# Binding the UspA-Domain Protein of *Prochlorothrix hollandica*: Worked Problems at One Interface

The target is a UspA domain-containing protein from the bacterium *Prochlorothrix hollandica*. Everything here, structures and outcomes alike, is computed; no assay has tested any of it.

The site poses a mixed chemical problem. One target strand, running through F123, D124, Y125, F126 and C127, alternates greasy and acidic side chains. Helices around it add more acids, E79, E93, E112 and E140, beside hydrophobic residues such as M96, L100 and A136. A binder has to cover the greasy parts without leaving the charges unanswered. The binder here is a 72-residue miniprotein that lays its own first strand along that target strand, with helix 1 and an N-terminal loop to one side and strands 2 and 3 to the other.

Target sequence: MTTQPIASTQTETIPEPLLQPLTVRKILVALDQSPAAPKVFNQALSLATAYQSKLKILSCIANNSPTVAMAPGDFLGAEIYGVDTGTAVAIAEQQMHKSLEDLQLWLQQYAEVATRKGIPTEFDYFCGEPGPSICAAAQEWGSDMVVVGRRGRKGLSEILLGSVSNYVLHHAPCSVLTVQGQS

Starting binder sequence: MRLYPRMSIEEARERARRRARFLPPGSAHFTSFIDEDGTRLFAISIKYPDGRVRVSFFDEDGNLLESFEYEA

Here is the predicted structure of the unmutated complex.
């Protein structure tokens, strides 16, 4: 006898309550300081406008500068050699705050555009691995959608899908939209 | 129209604690908010590779107002 999973003729119709338009209330967009950023942002802004969503703008930079030892979580000289650890940490944190002012002003410009268009908007930034940081932010904020740029590189597999967007697609707690950015 | 979320420092602490659970080791999170007095503050959360988290609040001049640590 046919015992096939779908030999039943009673269940081929999808119930109408399951077929409803998506609701997207919280959109997180990840930007870097590349030429693609305006295009990625504009896509997220268009979606936030269409869905009347809240927008969170996130900038993540890889922790790969020559000053990795002075990254936010690793103040090598200050924490290792400090006699007064509390004071050394406070000084290092103040230096970090000062060095990131330009990034914050840059993010603020995007947030101002969205706010002027009536979109409730927040912005934050992270220093660290971009993929994990984007996914963590999406989880923490309860995002319904993450918008990231598809970073292409000349040559090989990088033309298909960047490492950040690939990570986000595999680990994000919600729907992901990748925006094709041309340099 | 507001550019920064308005919240009390206690609310900012609670949001920082929630972020700490999700913040990847070796990363930092930076944000700004407006406190109840209308003052713009900066919040920096640093998660060390060992999982400890340090949260610090600064004013616009860069003065440290308070800081605290959590274990991951």
């Amino acid at each position: 006898m046919t015992t096939q999973p779908i030999a039943s003729t009673q269940t081929e119709t999808i119930p109408e309550p399951l077929l409803q338009p998506l609701t997207v209330r919280k959109i997180l967009v990840a930007l870097d300081q590349s030429p693609a950023a305006p295009k990625v942002f504009n896509q997220a802004l268009s979606l936030a406008t269409a869905y009347q969503s809240k927008l969170k703008i996130l900038s993540c930079i890889a922790n790969n500068s020559p000053t990795v030892a002075m990254a936010p979580g690793d103040f090598l000289g200050a924490e290792i050699y400090g006699v007064d650890t509390g004071t050394a940490v406070a000084i290092a944190e103040q230096q970090m705050h000062k060095s990131l002012e330009d990034l914050q002003l840059w993010l603020q410009q995007y947030a101002e555009v969205a706010t002027r268009k009536g979109i409730p908007t927040e912005f934050d930034y992270f220093c660290g691995e971009p993929g994990p940081s984007i996914c963590a932010a999406a989880q923490e904020w309860g995002s319904d959608m993450v918008v990231v740029g598809r970073r292409g590189r000349k040559g090989l597999s990088e033309i298909l899908l960047g490492s950040v967007s690939n990570y986000v697609l595999h680990h994000a707690p919600c729907s992901v939209l990748t925006v094709q950015g041309q340099s | 129209m507001r550019l920064y979320p308005r919240m009390s420092i206690e609310e900012a602490r609670e949001r920082a604690r929630r972020r700490a659970r999700f913040l990847p080791p070796g990363s930092a999170h930076f944000t700004s908010f407006i406190d109840e007095d209308g003052t713009r503050l900066f919040a920096i959360s640093i998660k060390y590779p060992d999982g400890r988290v340090r949260v610090s609040f600064f004013d616009e001049d860069g003065n440290l107002l308070e800081s605290f640590e959590y274990e991951a």

The starting design is the first baseline. Each later design is compared with the baseline of its moment and replaces it only if predicted to be better.

## Helix 1 and strand 1, near E140 and D124

Evaluate R19Y: better binder, worse binder, or equivalent?

Prediction: Worse binder, by a wide margin; the baseline stays. Binder R19 sits on helix 1 and lies against the target's E140. With tyrosine there, the model no longer places the binder confidently, so no new contacts can be read. A likely reason is charge: arginine is positive and suits an acidic neighbour, while tyrosine is neutral.

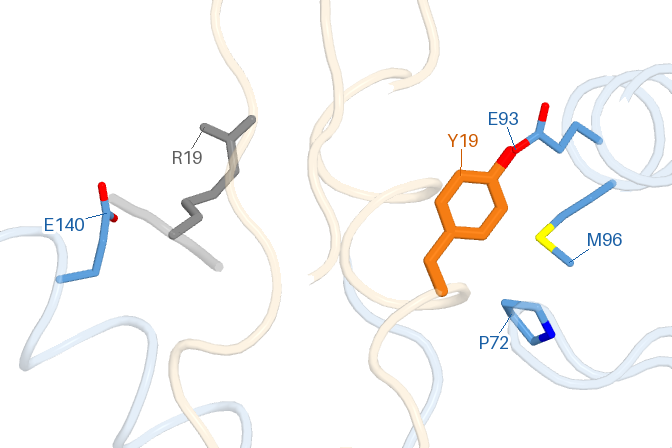
R19Y laid onto the earlier design's pose, near target residues P72, E93, M96 and E140, with the old side chain in gray, the new one in orange and the target's residues in blue. The close-ups each come from a single predicted structure, whose polar contacts are dashed; some don't hold up in repeat predictions, and the text doesn't count them.

Does the H29Y variant show enhanced predicted affinity over the baseline?

Prediction: Yes, enhanced; H29Y is carried forward. Position 29 is on the binder's strand 1. Histidine there hydrogen-bonds to the target's D124 and lies against D124 and F126, and tyrosine keeps all of these contacts. Elsewhere, M1 gains contact with E112 and F58 loses its contact with Q94. The larger aromatic ring may simply cover more of the greasy surface while its hydroxyl still satisfies the acid.

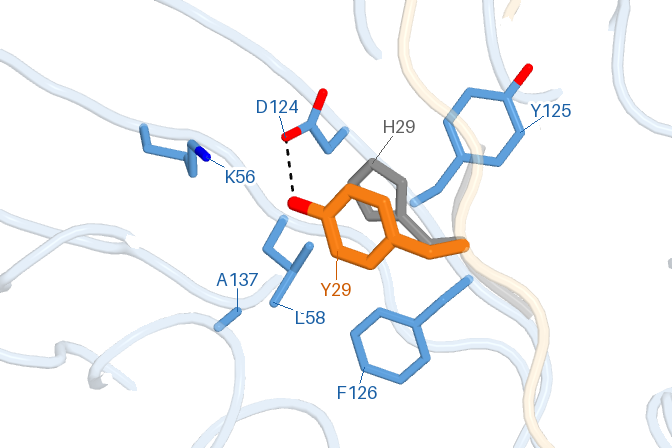
H29Y, with target residues K56, L58, D124, Y125, F126 and A137.

Indicate whether R19L raises, lowers, or preserves predicted binding to the target.

Prediction: Lowers it, and heavily; the baseline keeps R19. The arginine again starts out against the target's E140, and again the substituted design has no trustworthy placement. Leucine is greasy and uncharged, so it cannot answer the acid's negative charge, which probably matters here just as it may for tyrosine.

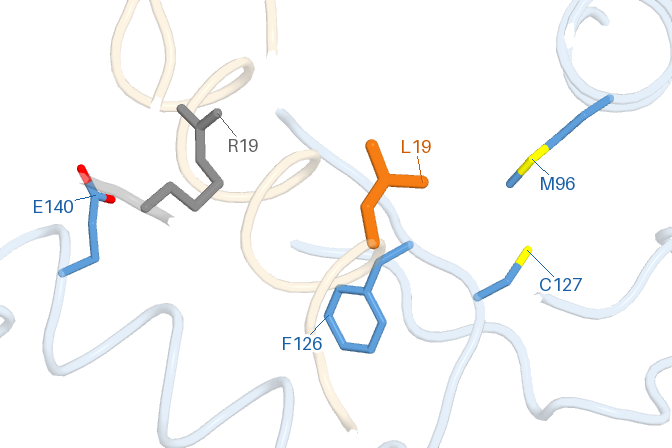
R19L laid onto the earlier design's pose, near target residues M96, F126, C127 and E140.

## Strand 2 and the length of strand 1

Any predicted binding penalty from Y48F?

Prediction: None, and no bonus either; the baseline is unchanged. Binder Y48, on strand 2, makes only light contact with the target's F75, L76, E79 and V89. Phenylalanine keeps a light touch on F75 and E79. Elsewhere, P5 now meets E122 and R19 forms a salt bridge with E140. The hydroxyl makes no predicted hydrogen bond to the target in this baseline, which may be why removing it costs so little.

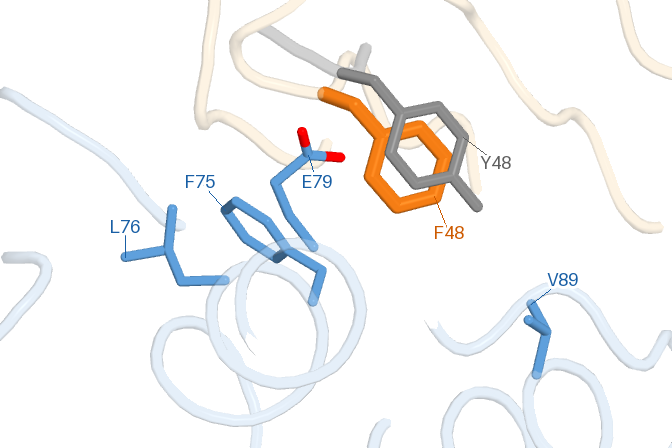
Y48F, with target residues F75, L76, E79 and V89.

hey, Y29R + E60Y + D61Y: good idea or bad idea for binding?

Prediction: Bad idea; modelled binding drops sharply, and none of the three is kept. Y29 hydrogen-bonds to the target's D124 and lies on D124 and F126. In the loop after strand 3, E60 grazes H97, and D61 has no steady contact. The combined variant yields no reliable pose. The contacts do not explain this fully, since arginine's charge could in principle suit D124, and the design does not show which substitution does the harm.

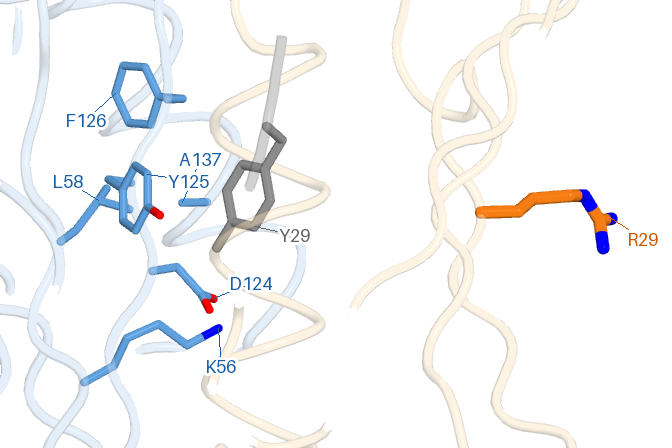
Y29R laid onto the earlier design's pose, near target residues K56, L58, D124, Y125, F126 and A137.

Should I expect G26V + S27I to leave predicted binding intact, or change it?

Prediction: Change it, much for the worse; the baseline stays. G26 and S27 open the binder's strand 1. The glycine lies lightly near the target's P72, and the serine lightly near P72, C127 and G128. With both replaced, the model loses a confident placement. Both new side chains are much bulkier, so crowding is a plausible cause, though the pair was never split.

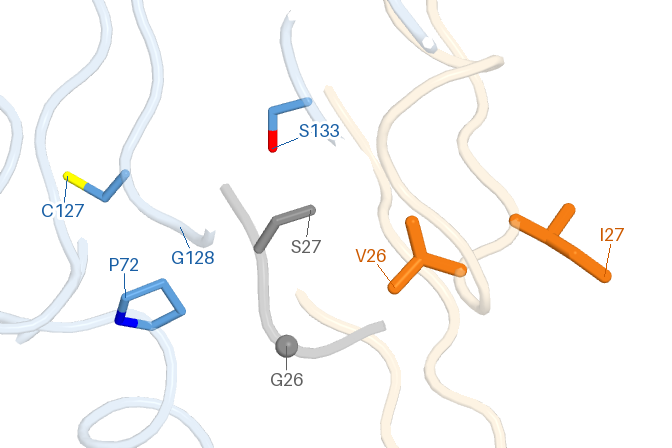
G26V and S27I laid onto the earlier design's pose, near target residues P72, C127, G128 and S133.

Evaluate F30V: better binder, worse binder, or equivalent?

Prediction: Worse binder, by a large step; F30 remains in the baseline. F30 sits in the middle of strand 1, where its ring rests on the target's Y125 and its backbone pairs with the Y125 backbone. The valine variant has no dependable pose. Valine is smaller and has no aromatic ring, so it probably fills too little of the space beside Y125.

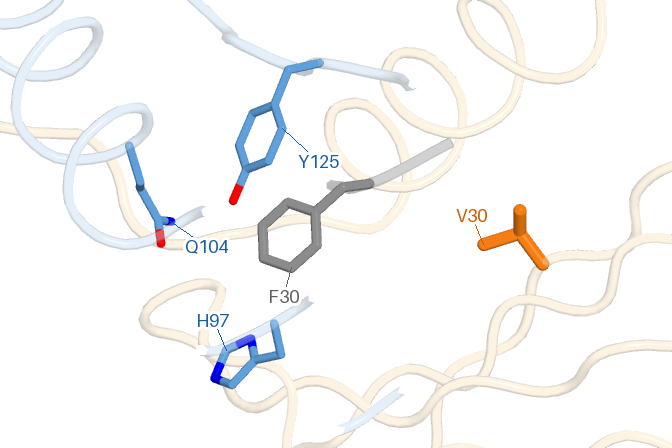
F30V laid onto the earlier design's pose, near target residues H97, Q104 and Y125.

Does the Y29F variant show enhanced predicted affinity over the baseline?

Prediction: No, diminished, though not drastically; Y29 stays. The tyrosine's hydrogen bond to the target's D124 disappears. Phenylalanine instead lies against L58, F126, S133 and A137, while R19 forms salt bridges with D124 and E140 but also comes close to the like-charged K56. Phenylalanine has no hydroxyl to offer D124, and the added greasy contact seems not to repay that loss.

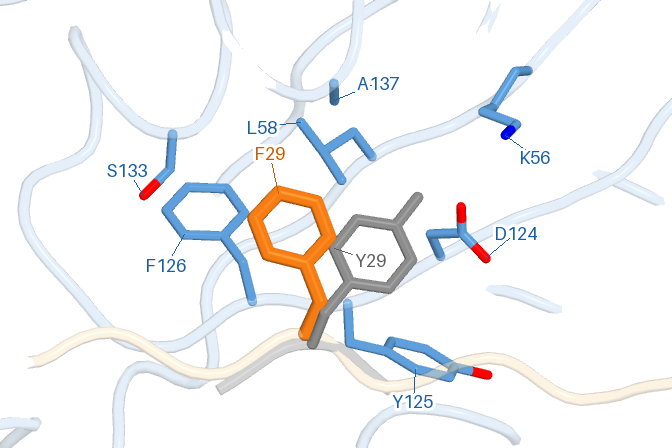
Y29F, with target residues K56, L58, D124, Y125, F126, S133 and A137.

## Strand 2, the loop at G62, and D124 again

Indicate whether I44V + G62A raises, lowers, or preserves predicted binding.

Prediction: Preserves it; neither substitution is carried forward. I44, on strand 2, lightly touches the target's E93 and H97, and valine holds no steady contact. In the loop after strand 3, G62 makes a hydrogen bond from its backbone to Q94; alanine loses that bond but rests against Q94. P5 also gains contact with E122. These small gains and losses may cancel, but the pair cannot be separated.

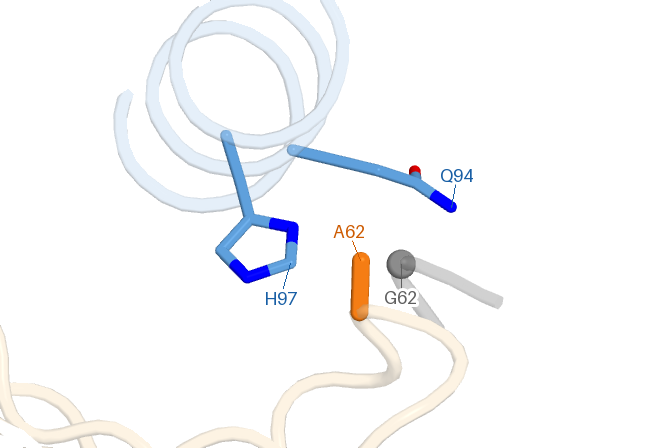
G62A, with target residues Q94 and H97.

Any predicted binding penalty from Y29E?

Prediction: Yes, a severe penalty; the baseline keeps Y29. The tyrosine's hydrogen bond to the target's D124 and its contact with F126 are what is at stake, and the glutamate variant has no confident pose. Glutamate is negatively charged, so it is likely to be repelled by D124, and it offers no aromatic ring to F126.

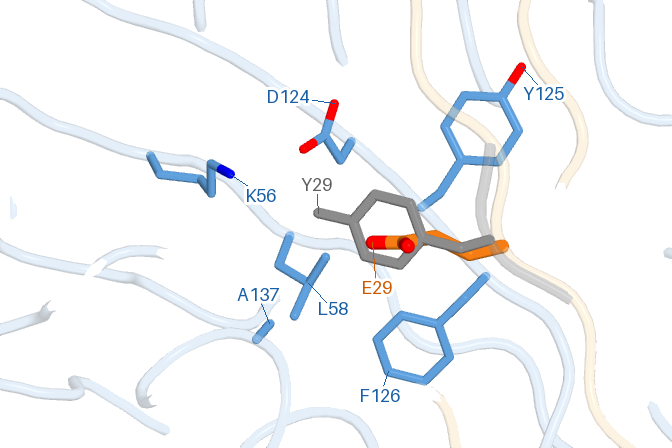
Y29E laid onto the earlier design's pose, near target residues K56, L58, D124, Y125, F126 and A137.

## The N-terminal loop and the neighbouring strands

hey, L3R + R18K + Y48F: good idea or bad idea for binding?

Prediction: Bad idea; computed binding drops, and the baseline stands. In the N-terminal loop, L3 rests on the target's Q108, A111 and E112. Arginine keeps Q108 and A111 and forms a salt bridge with E112. On helix 1, K18 gives up R18's salt bridge with E140 but hydrogen-bonds to that residue's backbone. F48 only grazes L76. M1 loses E112 and F22 loses E140. Y48F alone is predicted to be neutral, so suspicion falls on the other two or on the combination, and the new contacts do not settle which.

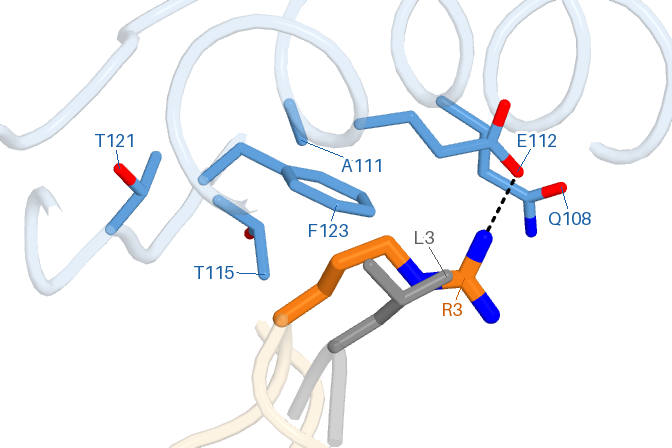
L3R, with target residues Q108, A111, E112, T115, T121 and F123.

Should I expect T31S to leave predicted binding intact, or change it?

Prediction: Change it, for the better; T31S joins the baseline. T31, on strand 1, hydrogen-bonds to the target's D124, whereas serine merely rests against it. Around it, P5 gains E122, R19 gains a salt bridge with E140, and Y29 exchanges F126 for A137. The lost hydrogen bond would not suggest a gain. Perhaps the smaller side chain lets its neighbours settle better, but the contacts offer only indirect support.

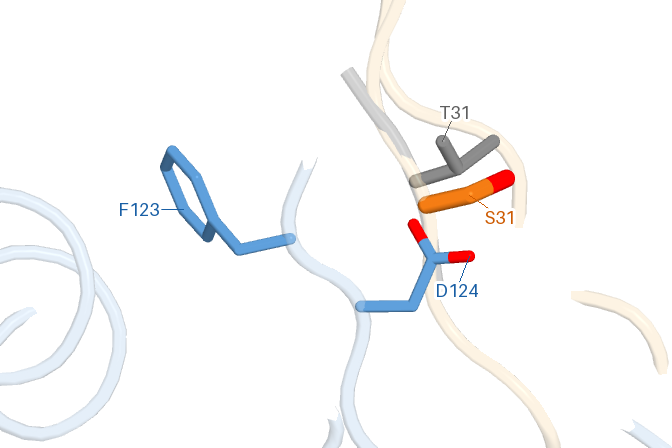
T31S, with target residues F123 and D124.

Evaluate I46H: better binder, worse binder, or equivalent?

Prediction: Equivalent; I46 stays in the baseline. On strand 2, I46 lies against the target's P72, F75 and E93. Histidine turns to T67 instead, resting on it and hydrogen-bonding to its backbone, while S31 loses contact with D124. A polar contact appears to stand in for a greasy one at roughly even value.

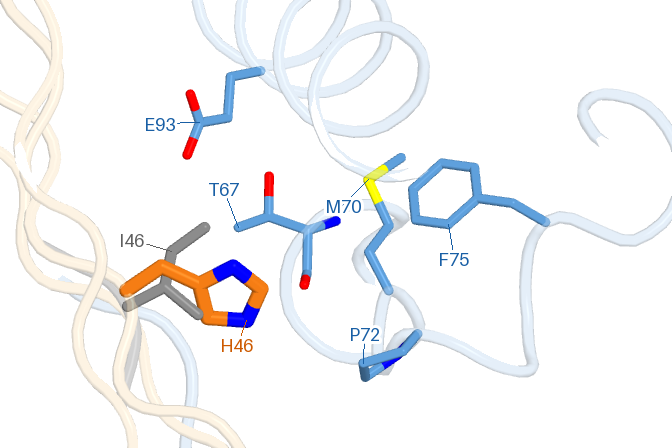
I46H, with target residues T67, M70, P72, F75 and E93.

Does the L3Y variant show enhanced predicted affinity over the baseline?

Prediction: No, comparable; L3 is retained. Tyrosine keeps leucine's contacts with the target's Q108, A111 and E112 and adds F123, while the neighbouring Y4 gains a hydrogen bond to Q108. The loop evidently has room for a larger ring in the model. Why the extra contacts bring no predicted gain is not clear from the contacts themselves.

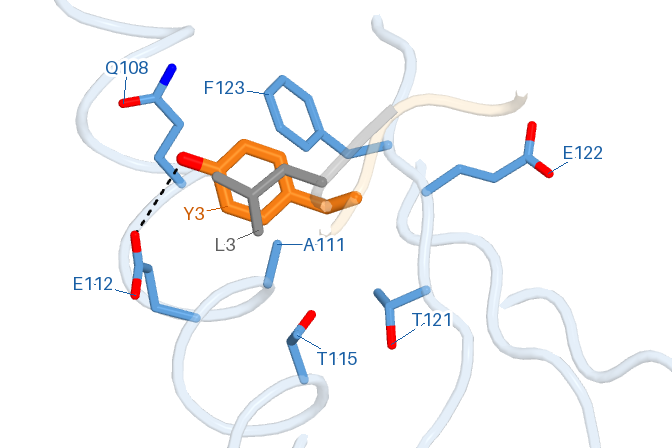
L3Y, with target residues Q108, A111, E112, T115, T121, E122 and F123.

## From the helix 1 loop to the far strands

Indicate whether L23T + F58I + E69Y raises, lowers, or preserves predicted binding.

Prediction: Lowers it, by a wide margin; the baseline is untouched. L23, just after helix 1, lightly meets the target's A136. F58, on strand 3, lies on E93. E69, on strand 4, sits near the like-charged E79, so removing its charge would not be expected to hurt. The triple variant has no confident pose. Loss of greasy surface at L23 or of the ring at F58 may contribute, but nothing here isolates either.

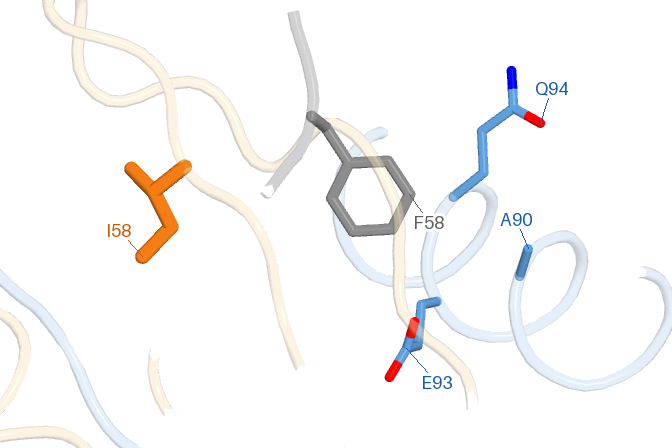
F58I laid onto the earlier design's pose, near target residues A90, E93 and Q94.

Any predicted binding penalty from L3I + S32H?

Prediction: None; it's a bonus, and both substitutions enter the baseline. Isoleucine keeps leucine's contacts with the target's Q108 and A111 but drops E112. On strand 1, S32 only brushes D124, while histidine rests on Q104. S31 loses its contact with D124. The larger histidine probably gives this spot a more substantial contact, though the two changes are not tested apart.

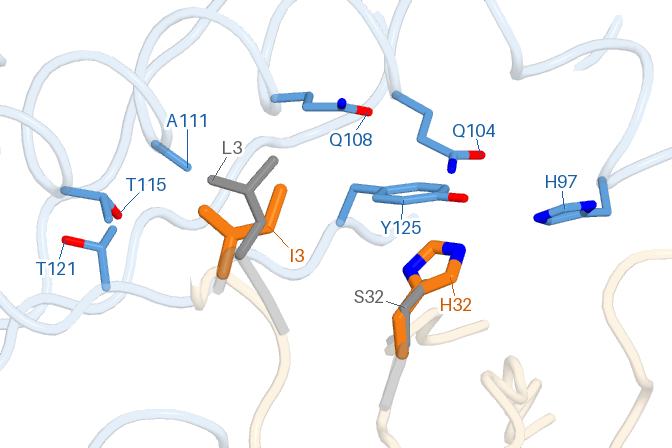
L3I and S32H, with target residues H97, Q104, Q108, A111, T115, T121 and Y125.

hey, S45I + G62D + A72V: good idea or bad idea for binding?

Prediction: Good idea, modelled affinity rises; all three are carried forward. S45 on strand 2 and A72 at the C-terminus have no steady target contact before or after. G62 lightly touches the target's Q94; aspartate rests on it, hydrogen-bonds to it through the binder's backbone, and also hydrogen-bonds to H97. R19 gains a salt bridge with D124, and F30 reaches F126 and C127. M1 loses T115, and R15 loses its salt bridge with E122 along with its closeness to K56. Aspartate's polar, acidic group plausibly suits H97, but the shared gain cannot be assigned to it alone.

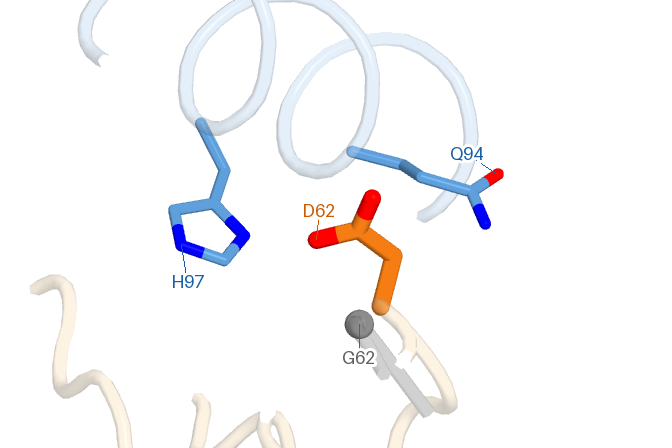
G62D, with target residues Q94 and H97.

## The whole interface

The last design is the best overall, and is predicted to be far better than the start. It carries L3I, H29Y, T31S, S32H, S45I, G62D and A72V, and its modelled interface is confident.

Final binder sequence: MRIYPRMSIEEARERARRRARFLPPGSAYFSHFIDEDGTRLFAIIIKYPDGRVRVSFFDEDDNLLESFEYEV

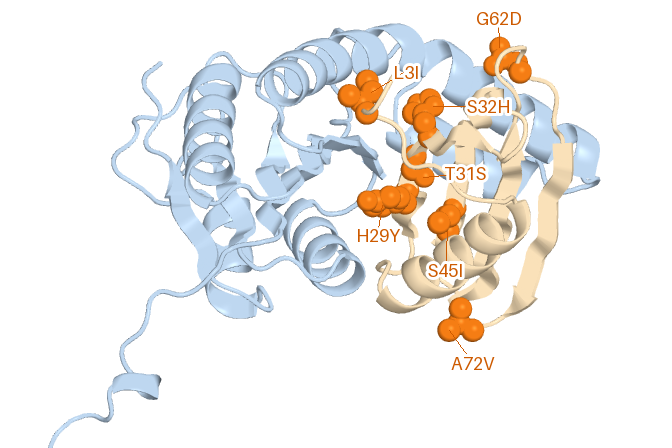
The whole final complex, with the target in pale blue, the binder in pale orange, and the side chains that differ from the start as orange spheres.

## What this target wants from a binder

The predictions favor a strand 1 that matches the target strand residue by residue. Facing D124 and F126, position 29 wants an aromatic ring that can also hydrogen-bond. Tyrosine is preferred to histidine and phenylalanine, and glutamate fares very badly. Arginine fails there too, but only in company with other changes. Position 30 wants phenylalanine against Y125; valine is far too little.

On helix 1, position 19 wants arginine near the acids E140 and D124. Neither a neutral ring nor a greasy chain replaces it.

Elsewhere the lessons are softer. At position 31, serine is favored over threonine, for reasons the contacts leave open. Position 3 accepts leucine or tyrosine equally, and isoleucine appears in a better design alongside S32H; arginine appears only in a worse combination. Position 48 takes tyrosine or phenylalanine, and position 46 takes isoleucine or histidine. Aspartate at position 62 looks promising beside Q94 and H97, but its share of the gain is unproven.

The predictions advise against placing negative charge beside D124, removing the positive charge at position 19, or shrinking the ring at position 30. They also counsel caution about adding bulk at positions 26 and 27 together, and about changing positions 23, 58 and 69 at once.